User: How can an antibody grip a surface that mixes small alanines and glycines, which offer little to hold, with hydrophobic side chains and charges of both signs? The target is a DUF4102 domain-containing protein from Methylobacterium.

Target sequence: MSLLNPTAALARAVAGVAAQGFVVVARNTRGDSVYLKPDGCTYALRISNHARTPKQRKNHPDAITSLVIRASTGPAQVDALVETALRNFAGERRKREGDRGGKNDEPAVP

Starting Fv: VH: QVQLVESGAEVKKPGSSVKVSCKASGGTFNKYAYSWVRQAPGRGLEWMGRFSPIFDVANYAQNFPGRVTITADKSTSTVYMELRSLTSDDTAVYYCARHYLFKGFSVWGQGTMVTVSS VL: AIRMTQSPSTLSASVGDRVTITCRASQTLEYTLAWYQQKPGKAPKLLIYDTSSLQSGVPSRFSGSGSGTEFTLTISSLQPDDFATYYCQQQSETAVVTFGQGTRLEIK

The predicted pose of the binder on its target:
Amino acid sequence: MSLLNPTAALARAVAGVAAQGFVVVARNTRGDSVYLKPDGCTYALRISNHARTPKQRKNHPDAITSLVIRASTGPAQVDALVETALRNFAGERRKREGDRGGKNDEPAVP
Amino acid sequence: QVQLVESGAEVKKPGSSVKVSCKASGGTFNKYAYSWVRQAPGRGLEWMGRFSPIFDVANYAQNFPGRVTITADKSTSTVYMELRSLTSDDTAVYYCARHYLFKGFSVWGQGTMVTVSS
Amino acid sequence: AIRMTQSPSTLSASVGDRVTITCRASQTLEYTLAWYQQKPGKAPKLLIYDTSSLQSGVPSRFSGSGSGTEFTLTISSLQPDDFATYYCQQQSETAVVTFGQGTRLEIK
Repeated sequence: MSLLNPTAALARAVAGVAAQGFVVVARNTRGDSVYLKPDGCTYALRISNHARTPKQRKNHPDAITSLVIRASTGPAQVDALVETALRNFAGERRKREGDRGGKNDEPAVP
Repeated sequence: QVQLVESGAEVKKPGSSVKVSCKASGGTFNKYAYSWVRQAPGRGLEWMGRFSPIFDVANYAQNFPGRVTITADKSTSTVYMELRSLTSDDTAVYYCARHYLFKGFSVWGQGTMVTVSS
Repeated sequence: AIRMTQSPSTLSASVGDRVTITCRASQTLEYTLAWYQQKPGKAPKLLIYDTSSLQSGVPSRFSGSGSGTEFTLTISSLQPDDFATYYCQQQSETAVVTFGQGTRLEIK
């Protein structure tokens, strides 16, 4: 199984999240940070080739989960990371919608 | 062992609605997404939309504007597709299919024939 | 939405032939592509996912390849059981699924 370079791994991860009904709502100018939401949801899942910067936090405060893929990664591992990110997103969404008082801006980083 | 079982064939009049069910068994319902795909007699496959139970979200193909609603009941592991404002062009077999991420539709229902005739 | 165009629409071939079916996308695909077989009166059956990964239980005479805008399904030695219609399918970043229009394979 050949490794995907970080750009290709990002594209695969975005497609995996989209297959669960998320739509892309934003990309940065370089196209290497992507923000997705389920329709009607106030919260976003971020997928990127690099760690979230303070500027990105200010511009996308609704991103409650972030998946970062910096290295060349095999397809099966990308899919496992996506599954984990989706599960984390569901948990973070449930906590914030049920709690209403808590916000967690510190997403998991693979 | 994994099965998708659809509701029975229906005969409908133009202007009415149809709601087809798809019961999933033999797996974890929330792990997968469920799509509806139709096929008119002698024609190709046409994707209608998808439902993701874990996120309670549906996405729809653009060629059914406002006419399709896809829902689910997690307690019975059942997905539903409702098509409104039926015309004779909607006569088709309606399939449900299950998929994990983008890895293809590996499990299909048996198909539900919907006939729309005046 | 990405359009998927298959060629040929109908293909006649003899048992033992090598058969290739082509699927073209209207945009470059960076994502996986799937192939399905459908026999009359039956639901489609997944053959290939991730462009070239063989689904469990599918004979090894089936293979997939391609990248960018052009993808192929190959049957290395056609068997009588392979009479069917074949569809390609894409799913991309847009969450939209698109099927090709199909290729009917007739066996002489």

Expert: In principle, through close packing, backbone hydrogen bonds and matched charges. All structures and binding effects here are predictions, not measurements, and may be mistaken. H: and L: mark the antibody's heavy and light chains, each numbered sequentially; unprefixed residues belong to the target. Every round is compared with the parent sequence, the best design so far.

User: What does L:p.Gln91Leu do in CDR-L3?

Expert: It scores level with the parent sequence and is not kept. Leucine extends glutamine's contact with Ala19 to Ala18, but elsewhere the H:Lys103 salt bridge to Asp79 disappears.

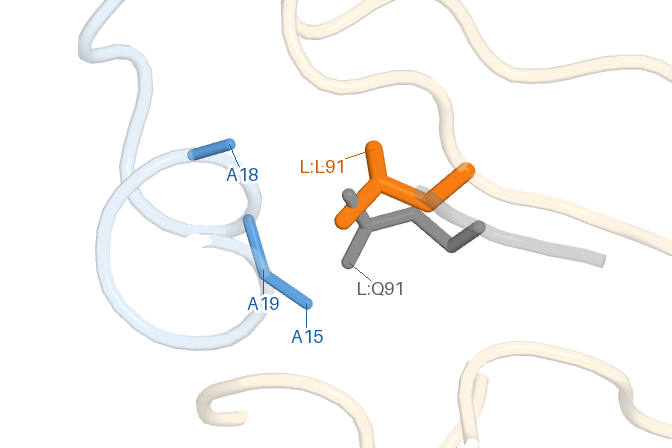
L:p.Gln91Leu near Ala18 and Ala19, with the old side chain gray, the new one orange and target residues blue. The close-ups each come from a single predicted structure, whose polar contacts are dashed; some don't hold up in repeat predictions, and the text doesn't count them.

User: And H:p.Leu101Phe + L:p.Gln91Leu?

Expert: That pair scores below the parent sequence. In CDR-H3, phenylalanine trades leucine's contacts with Gly16 and Asp79 for Gln20, Val82, Glu83 and Leu86, while H:Arg50 loses Ala19. Since the light swap alone is neutral, the bulky ring is the likelier cause.

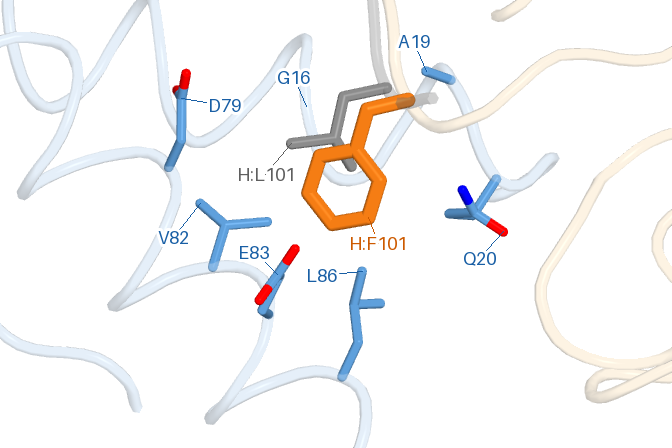
H:p.Leu101Phe with Gly16, Gln20, Val82 and Glu83.

User: How about H:p.Phe55Met + H:p.Leu101Val?

Expert: The score falls below the parent's. Methionine in CDR-H2 keeps the ring's hydrophobic partners Phe22, Leu86, Phe89 and Ala90, but loses Gln20. The shorter valine retains Gly16 without reaching Asp79. Either loss could matter.

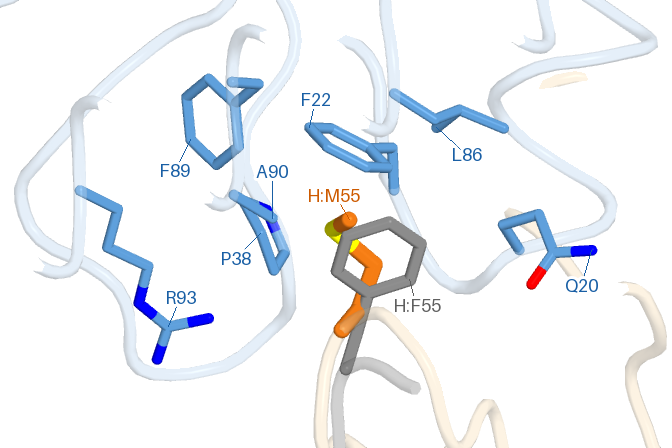
H:p.Phe55Met among Gln20, Phe22, Leu86 and Phe89.

User: What happens with H:p.Arg50Tyr in CDR-H2?

Expert: It scores far below the parent sequence. Arginine rests against Ala19 and hydrogen-bonds to its backbone; tyrosine shifts both interactions to Gly21. H:Ser52 and H:Asn59 also lose contacts, suggesting that arginine helps seat the whole loop.

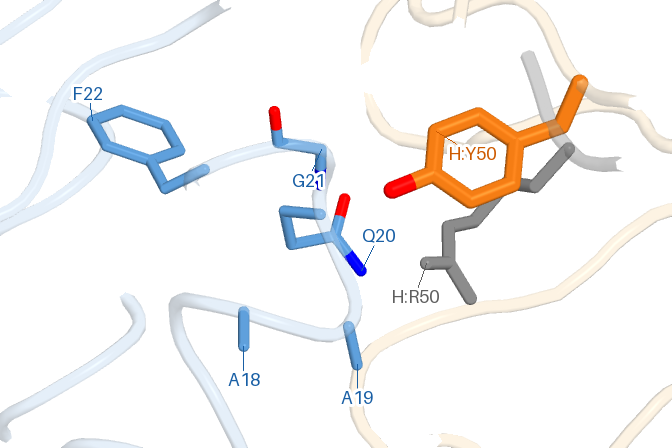
H:p.Arg50Tyr beside Ala19, Gln20 and Gly21.

User: And H:p.Leu101Ile + L:p.Asp50Asn?

Expert: Together they score below the parent. Isoleucine keeps Gly16 and exchanges Asp79 for Val82. In CDR-L2, neutral asparagine only grazes Arg12, where aspartate forms a salt bridge. The missing charge may be costly, though this round cannot separate the swaps.

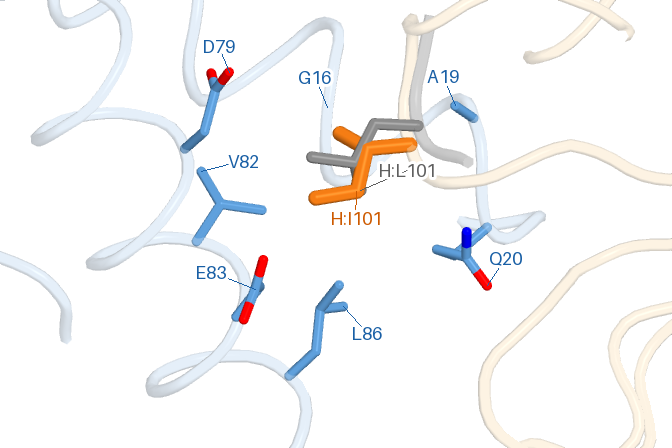
H:p.Leu101Ile with Gly16, Asp79 and Val82.

User: What about H:p.Ile54Arg in CDR-H2?

Expert: It scores above the parent sequence and is carried forward. Isoleucine only brushes Gln20 and Ala90, whereas the long, positive arginine forms a salt bridge with Glu83. That charge pairing plausibly explains the predicted gain.

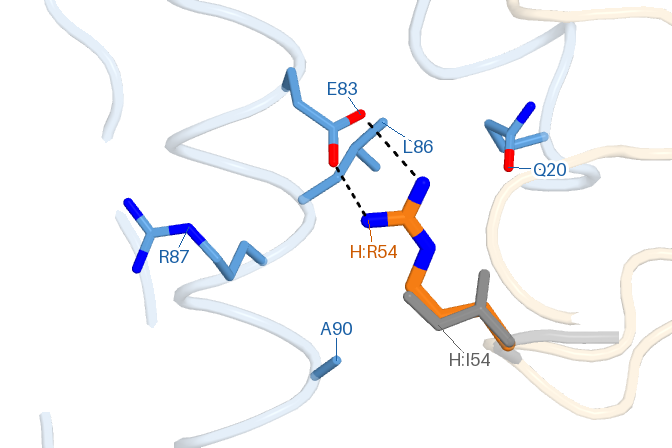
H:p.Ile54Arg near Gln20, Glu83 and Ala90.

User: How does H:p.Leu101Ile + L:p.Tyr31His fare?

Expert: It scores about even with the new parent, which stays. Isoleucine holds Gly16 and Asp79 but gives up Gln20 and Val82. Histidine in CDR-L1 skims Leu4 and Arg12, replacing a tyrosine with no stable contact. Isoleucine's apparent tolerance here points toward L:p.Asp50Asn as the earlier liability.

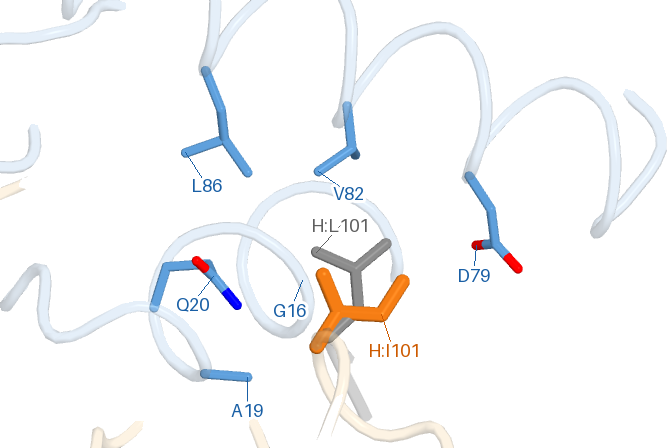
H:p.Leu101Ile beside Gly16, Gln20, Asp79 and Val82.

User: And H:p.Phe55Tyr + H:p.Tyr100Ile?

Expert: This round scores below the parent. The new tyrosine stays on the hydrophobic patch, exchanging Ala90 for Pro38. Isoleucine in CDR-H3 has no hydroxyl and loses the hydrogen bond to Glu83. The salt bridges from H:Arg54 and H:Lys103 also vanish, so weakened polar pairing may contribute, although neither swap is isolated.

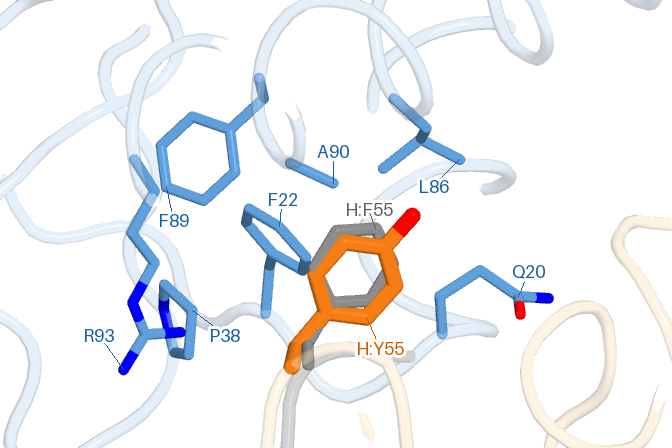
H:p.Phe55Tyr among Phe22, Pro38, Phe89 and Ala90.

User: What comes of H:p.Phe55Leu + L:p.Asp50Glu?

Expert: The score is essentially unchanged, so neither is kept. Leucine retains Gln20, Phe22 and Phe89 while losing Leu86 and Ala90. Glutamate preserves the Arg12 salt bridge, though it approaches the similarly charged Asp79.

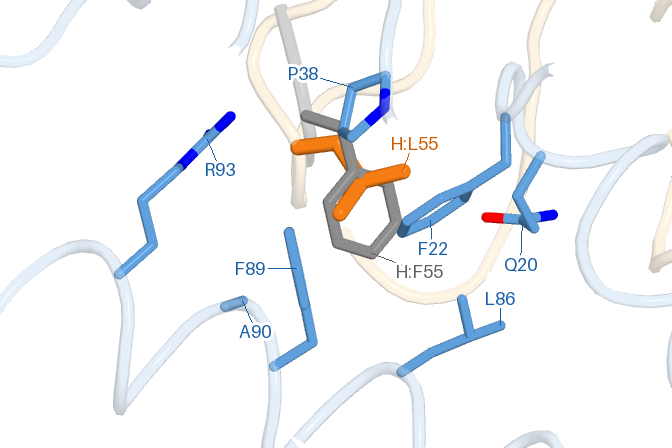
H:p.Phe55Leu with Gln20, Phe22, Leu86 and Phe89.

User: And H:p.Val57Ile in CDR-H2?

Expert: It scores below the parent sequence. Valine lies against the target loop residues Gly21, Pro38 and Asp39; isoleucine exchanges Asp39 for Phe22. The extra carbon may fit poorly, but the contacts give no clear explanation.

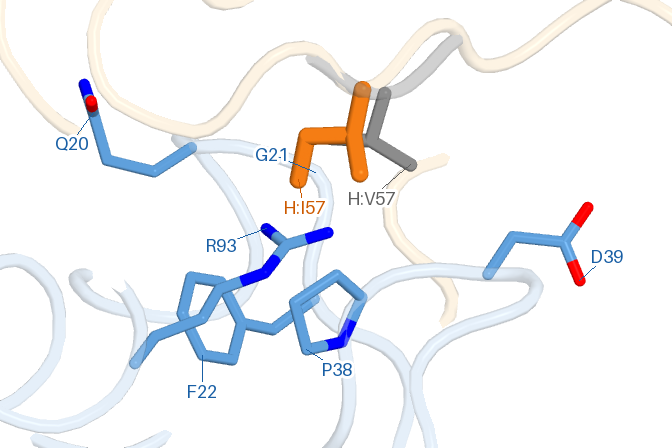
H:p.Val57Ile near Gly21, Phe22, Pro38 and Asp39.

User: What does L:p.Thr32Tyr do in CDR-L1?

Expert: It roughly ties with the parent and is set aside. Threonine has no lasting target contact, and even the larger tyrosine scarcely reaches Arg12.

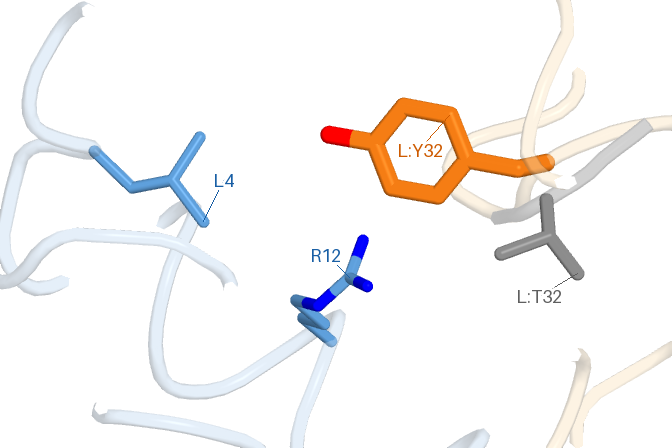
L:p.Thr32Tyr with Leu4 and Arg12.

User: How about H:p.Ser52Thr in CDR-H2?

Expert: The score holds steady, and serine stays. Both small hydroxyl-bearing residues sit against Gln20 and hydrogen-bond to its backbone, so the added methyl seems to matter little.

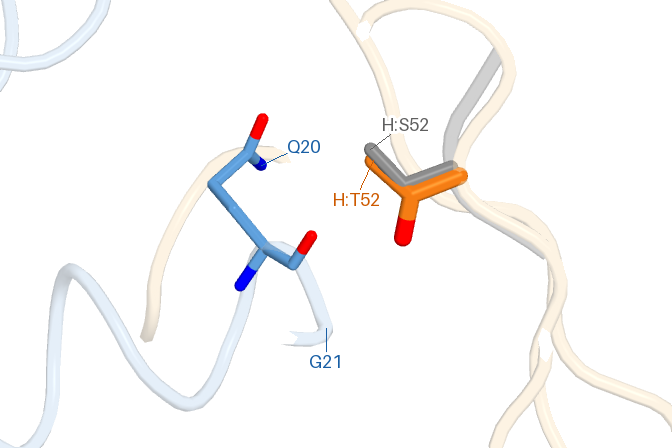
H:p.Ser52Thr beside Gln20 and Gly21.

User: And H:p.His99Gly + H:p.Phe102Leu in CDR-H3?

Expert: This design scores above the parent sequence and replaces it. Glycine gives up histidine's faint contacts with Ala19 and Gln20, while leucine covers Arg12, Ala15 and Gly16 just as phenylalanine does. The H:Lys103 bridge to Asp79 is lost. These contacts do not explain the gain; smaller residues might let the loop settle more easily, but neither swap can take sole credit.

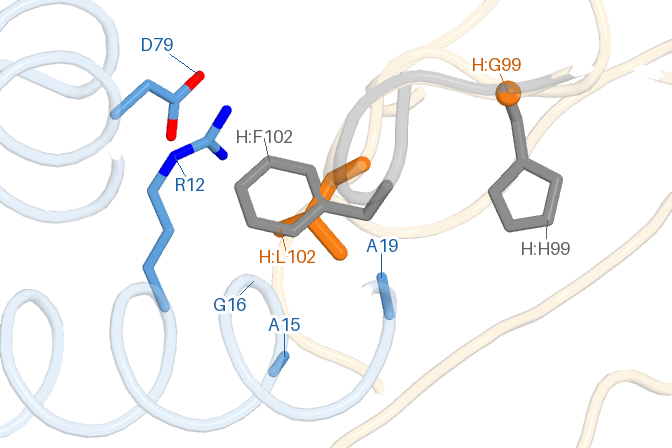
H:p.His99Gly + H:p.Phe102Leu with Arg12, Ala15, Gly16 and Ala19.

User: What does L:p.Gln91Leu do on this parent?

Expert: It again scores level and is dropped. Glutamine now only grazes Ala19, and leucine finds no consistent partner.

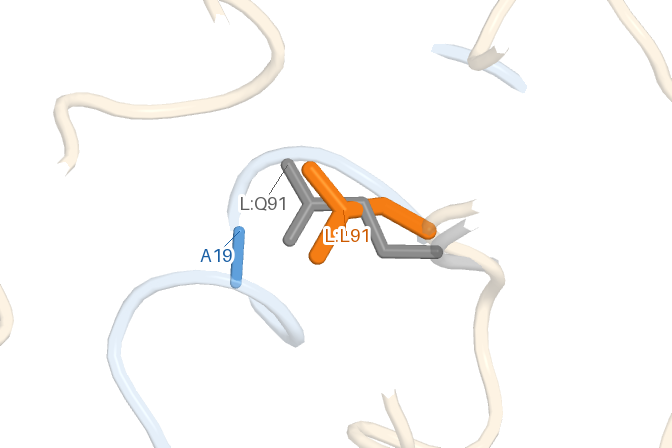
L:p.Gln91Leu near Ala19.

User: And H:p.Val57Ala + L:p.Gln91Leu?

Expert: They score on a par with the parent, which stands. Alanine keeps Gly21 and Pro38 but loses Asp39, while leucine settles against Ala19. Isoleucine at H:57 also loses Asp39, so its bulk seems a likelier problem than that missing contact.

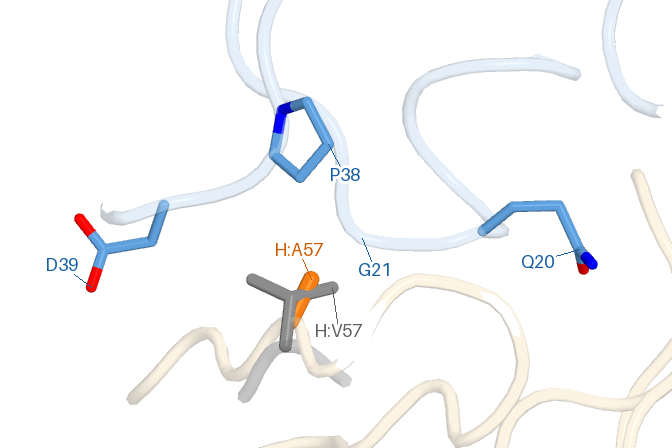
H:p.Val57Ala with Gly21, Pro38 and Asp39.

User: What about H:p.Ser52Ala + L:p.Thr94Ser?

Expert: The score barely moves, and neither is adopted. Alanine replaces serine's hydrogen bond to the Gln20 backbone with simple packing, suggesting that bond is dispensable. Position L:94 in CDR-L3 makes no persistent contact either way.

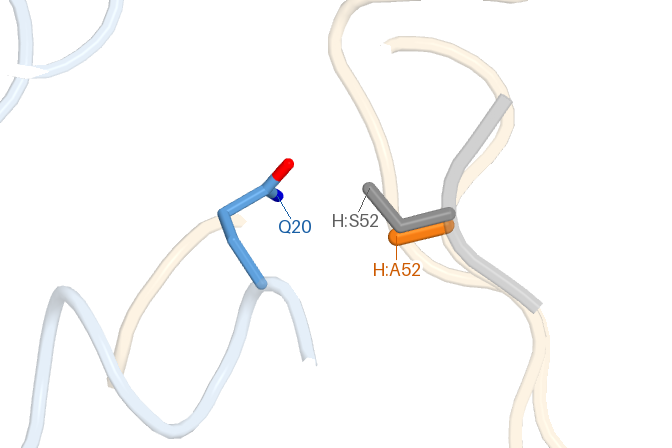
H:p.Ser52Ala beside Gln20.

User: How does L:p.Glu30Phe + L:p.Thr94Ser fare?

Expert: It scores about the same, leaving the parent in place. Phenylalanine in CDR-L1 reaches Ala11, which glutamate does not, while L:94 remains unengaged. Touching one small side chain at the rim apparently adds little.

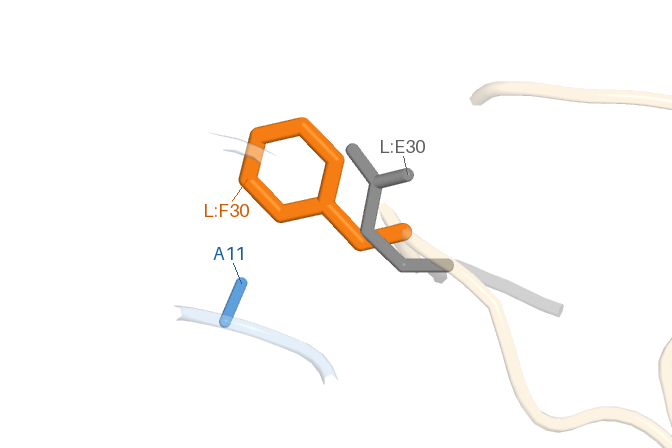
L:p.Glu30Phe near Ala11.

User: And L:p.Thr32Tyr on this parent?

Expert: It scores level and is not retained. Where threonine brushes Ala15, tyrosine lies against Arg12 and Ala15 and hydrogen-bonds to the Arg12 backbone. More contacts need not mean stronger predicted binding.

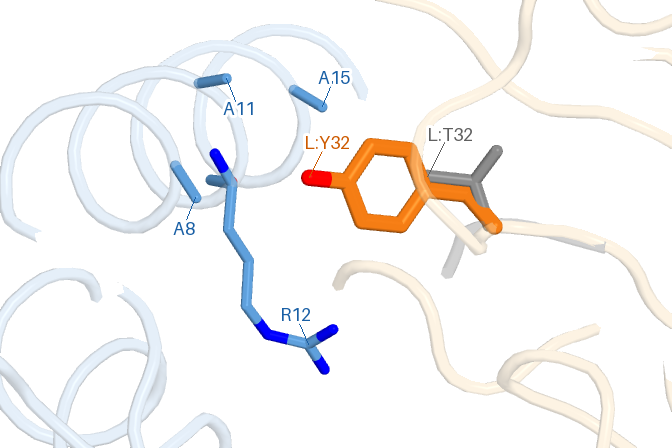
L:p.Thr32Tyr with Arg12 and Ala15.

User: Which design comes out best overall?

Expert: The one carrying H:p.Ile54Arg + H:p.His99Gly + H:p.Phe102Leu. It scores above the start, and its interface is confidently predicted.

Final Fv: VH: QVQLVESGAEVKKPGSSVKVSCKASGGTFNKYAYSWVRQAPGRGLEWMGRFSPRFDVANYAQNFPGRVTITADKSTSTVYMELRSLTSDDTAVYYCARGYLLKGFSVWGQGTMVTVSS VL: AIRMTQSPSTLSASVGDRVTITCRASQTLEYTLAWYQQKPGKAPKLLIYDTSSLQSGVPSRFSGSGSGTEFTLTISSLQPDDFATYYCQQQSETAVVTFGQGTRLEIK

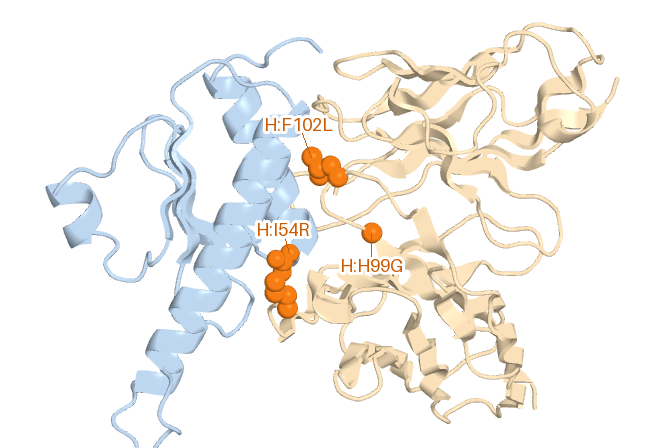
The whole final complex, with the target pale blue, the binder pale orange and side chains that differ from the start as orange spheres.

User: What does this target want from a binder?

Expert: The predictions favor a heavy-chain grip around Ala19 to Phe22, flanked by matched charges. H:Arg50 and H:Asn59 hydrogen-bond to target backbone, H:Arg54 and H:Tyr100 engage Glu83, an acidic residue at L:50 pairs with Arg12, and L:Glu93 meets Arg27.

For packing, they favor phenylalanine or perhaps leucine at H:55, a small side chain at H:57, leucine or isoleucine at H:101, and H:Gly99 together with H:Leu102.

They argue most strongly against tyrosine at H:50, and also against isoleucine at H:57. Paired swaps cast less certain doubt on phenylalanine or valine at H:101, methionine or tyrosine at H:55, isoleucine at H:100 and a neutral L:50. Extra packing from L:30, L:32 or L:91 brings no predicted benefit.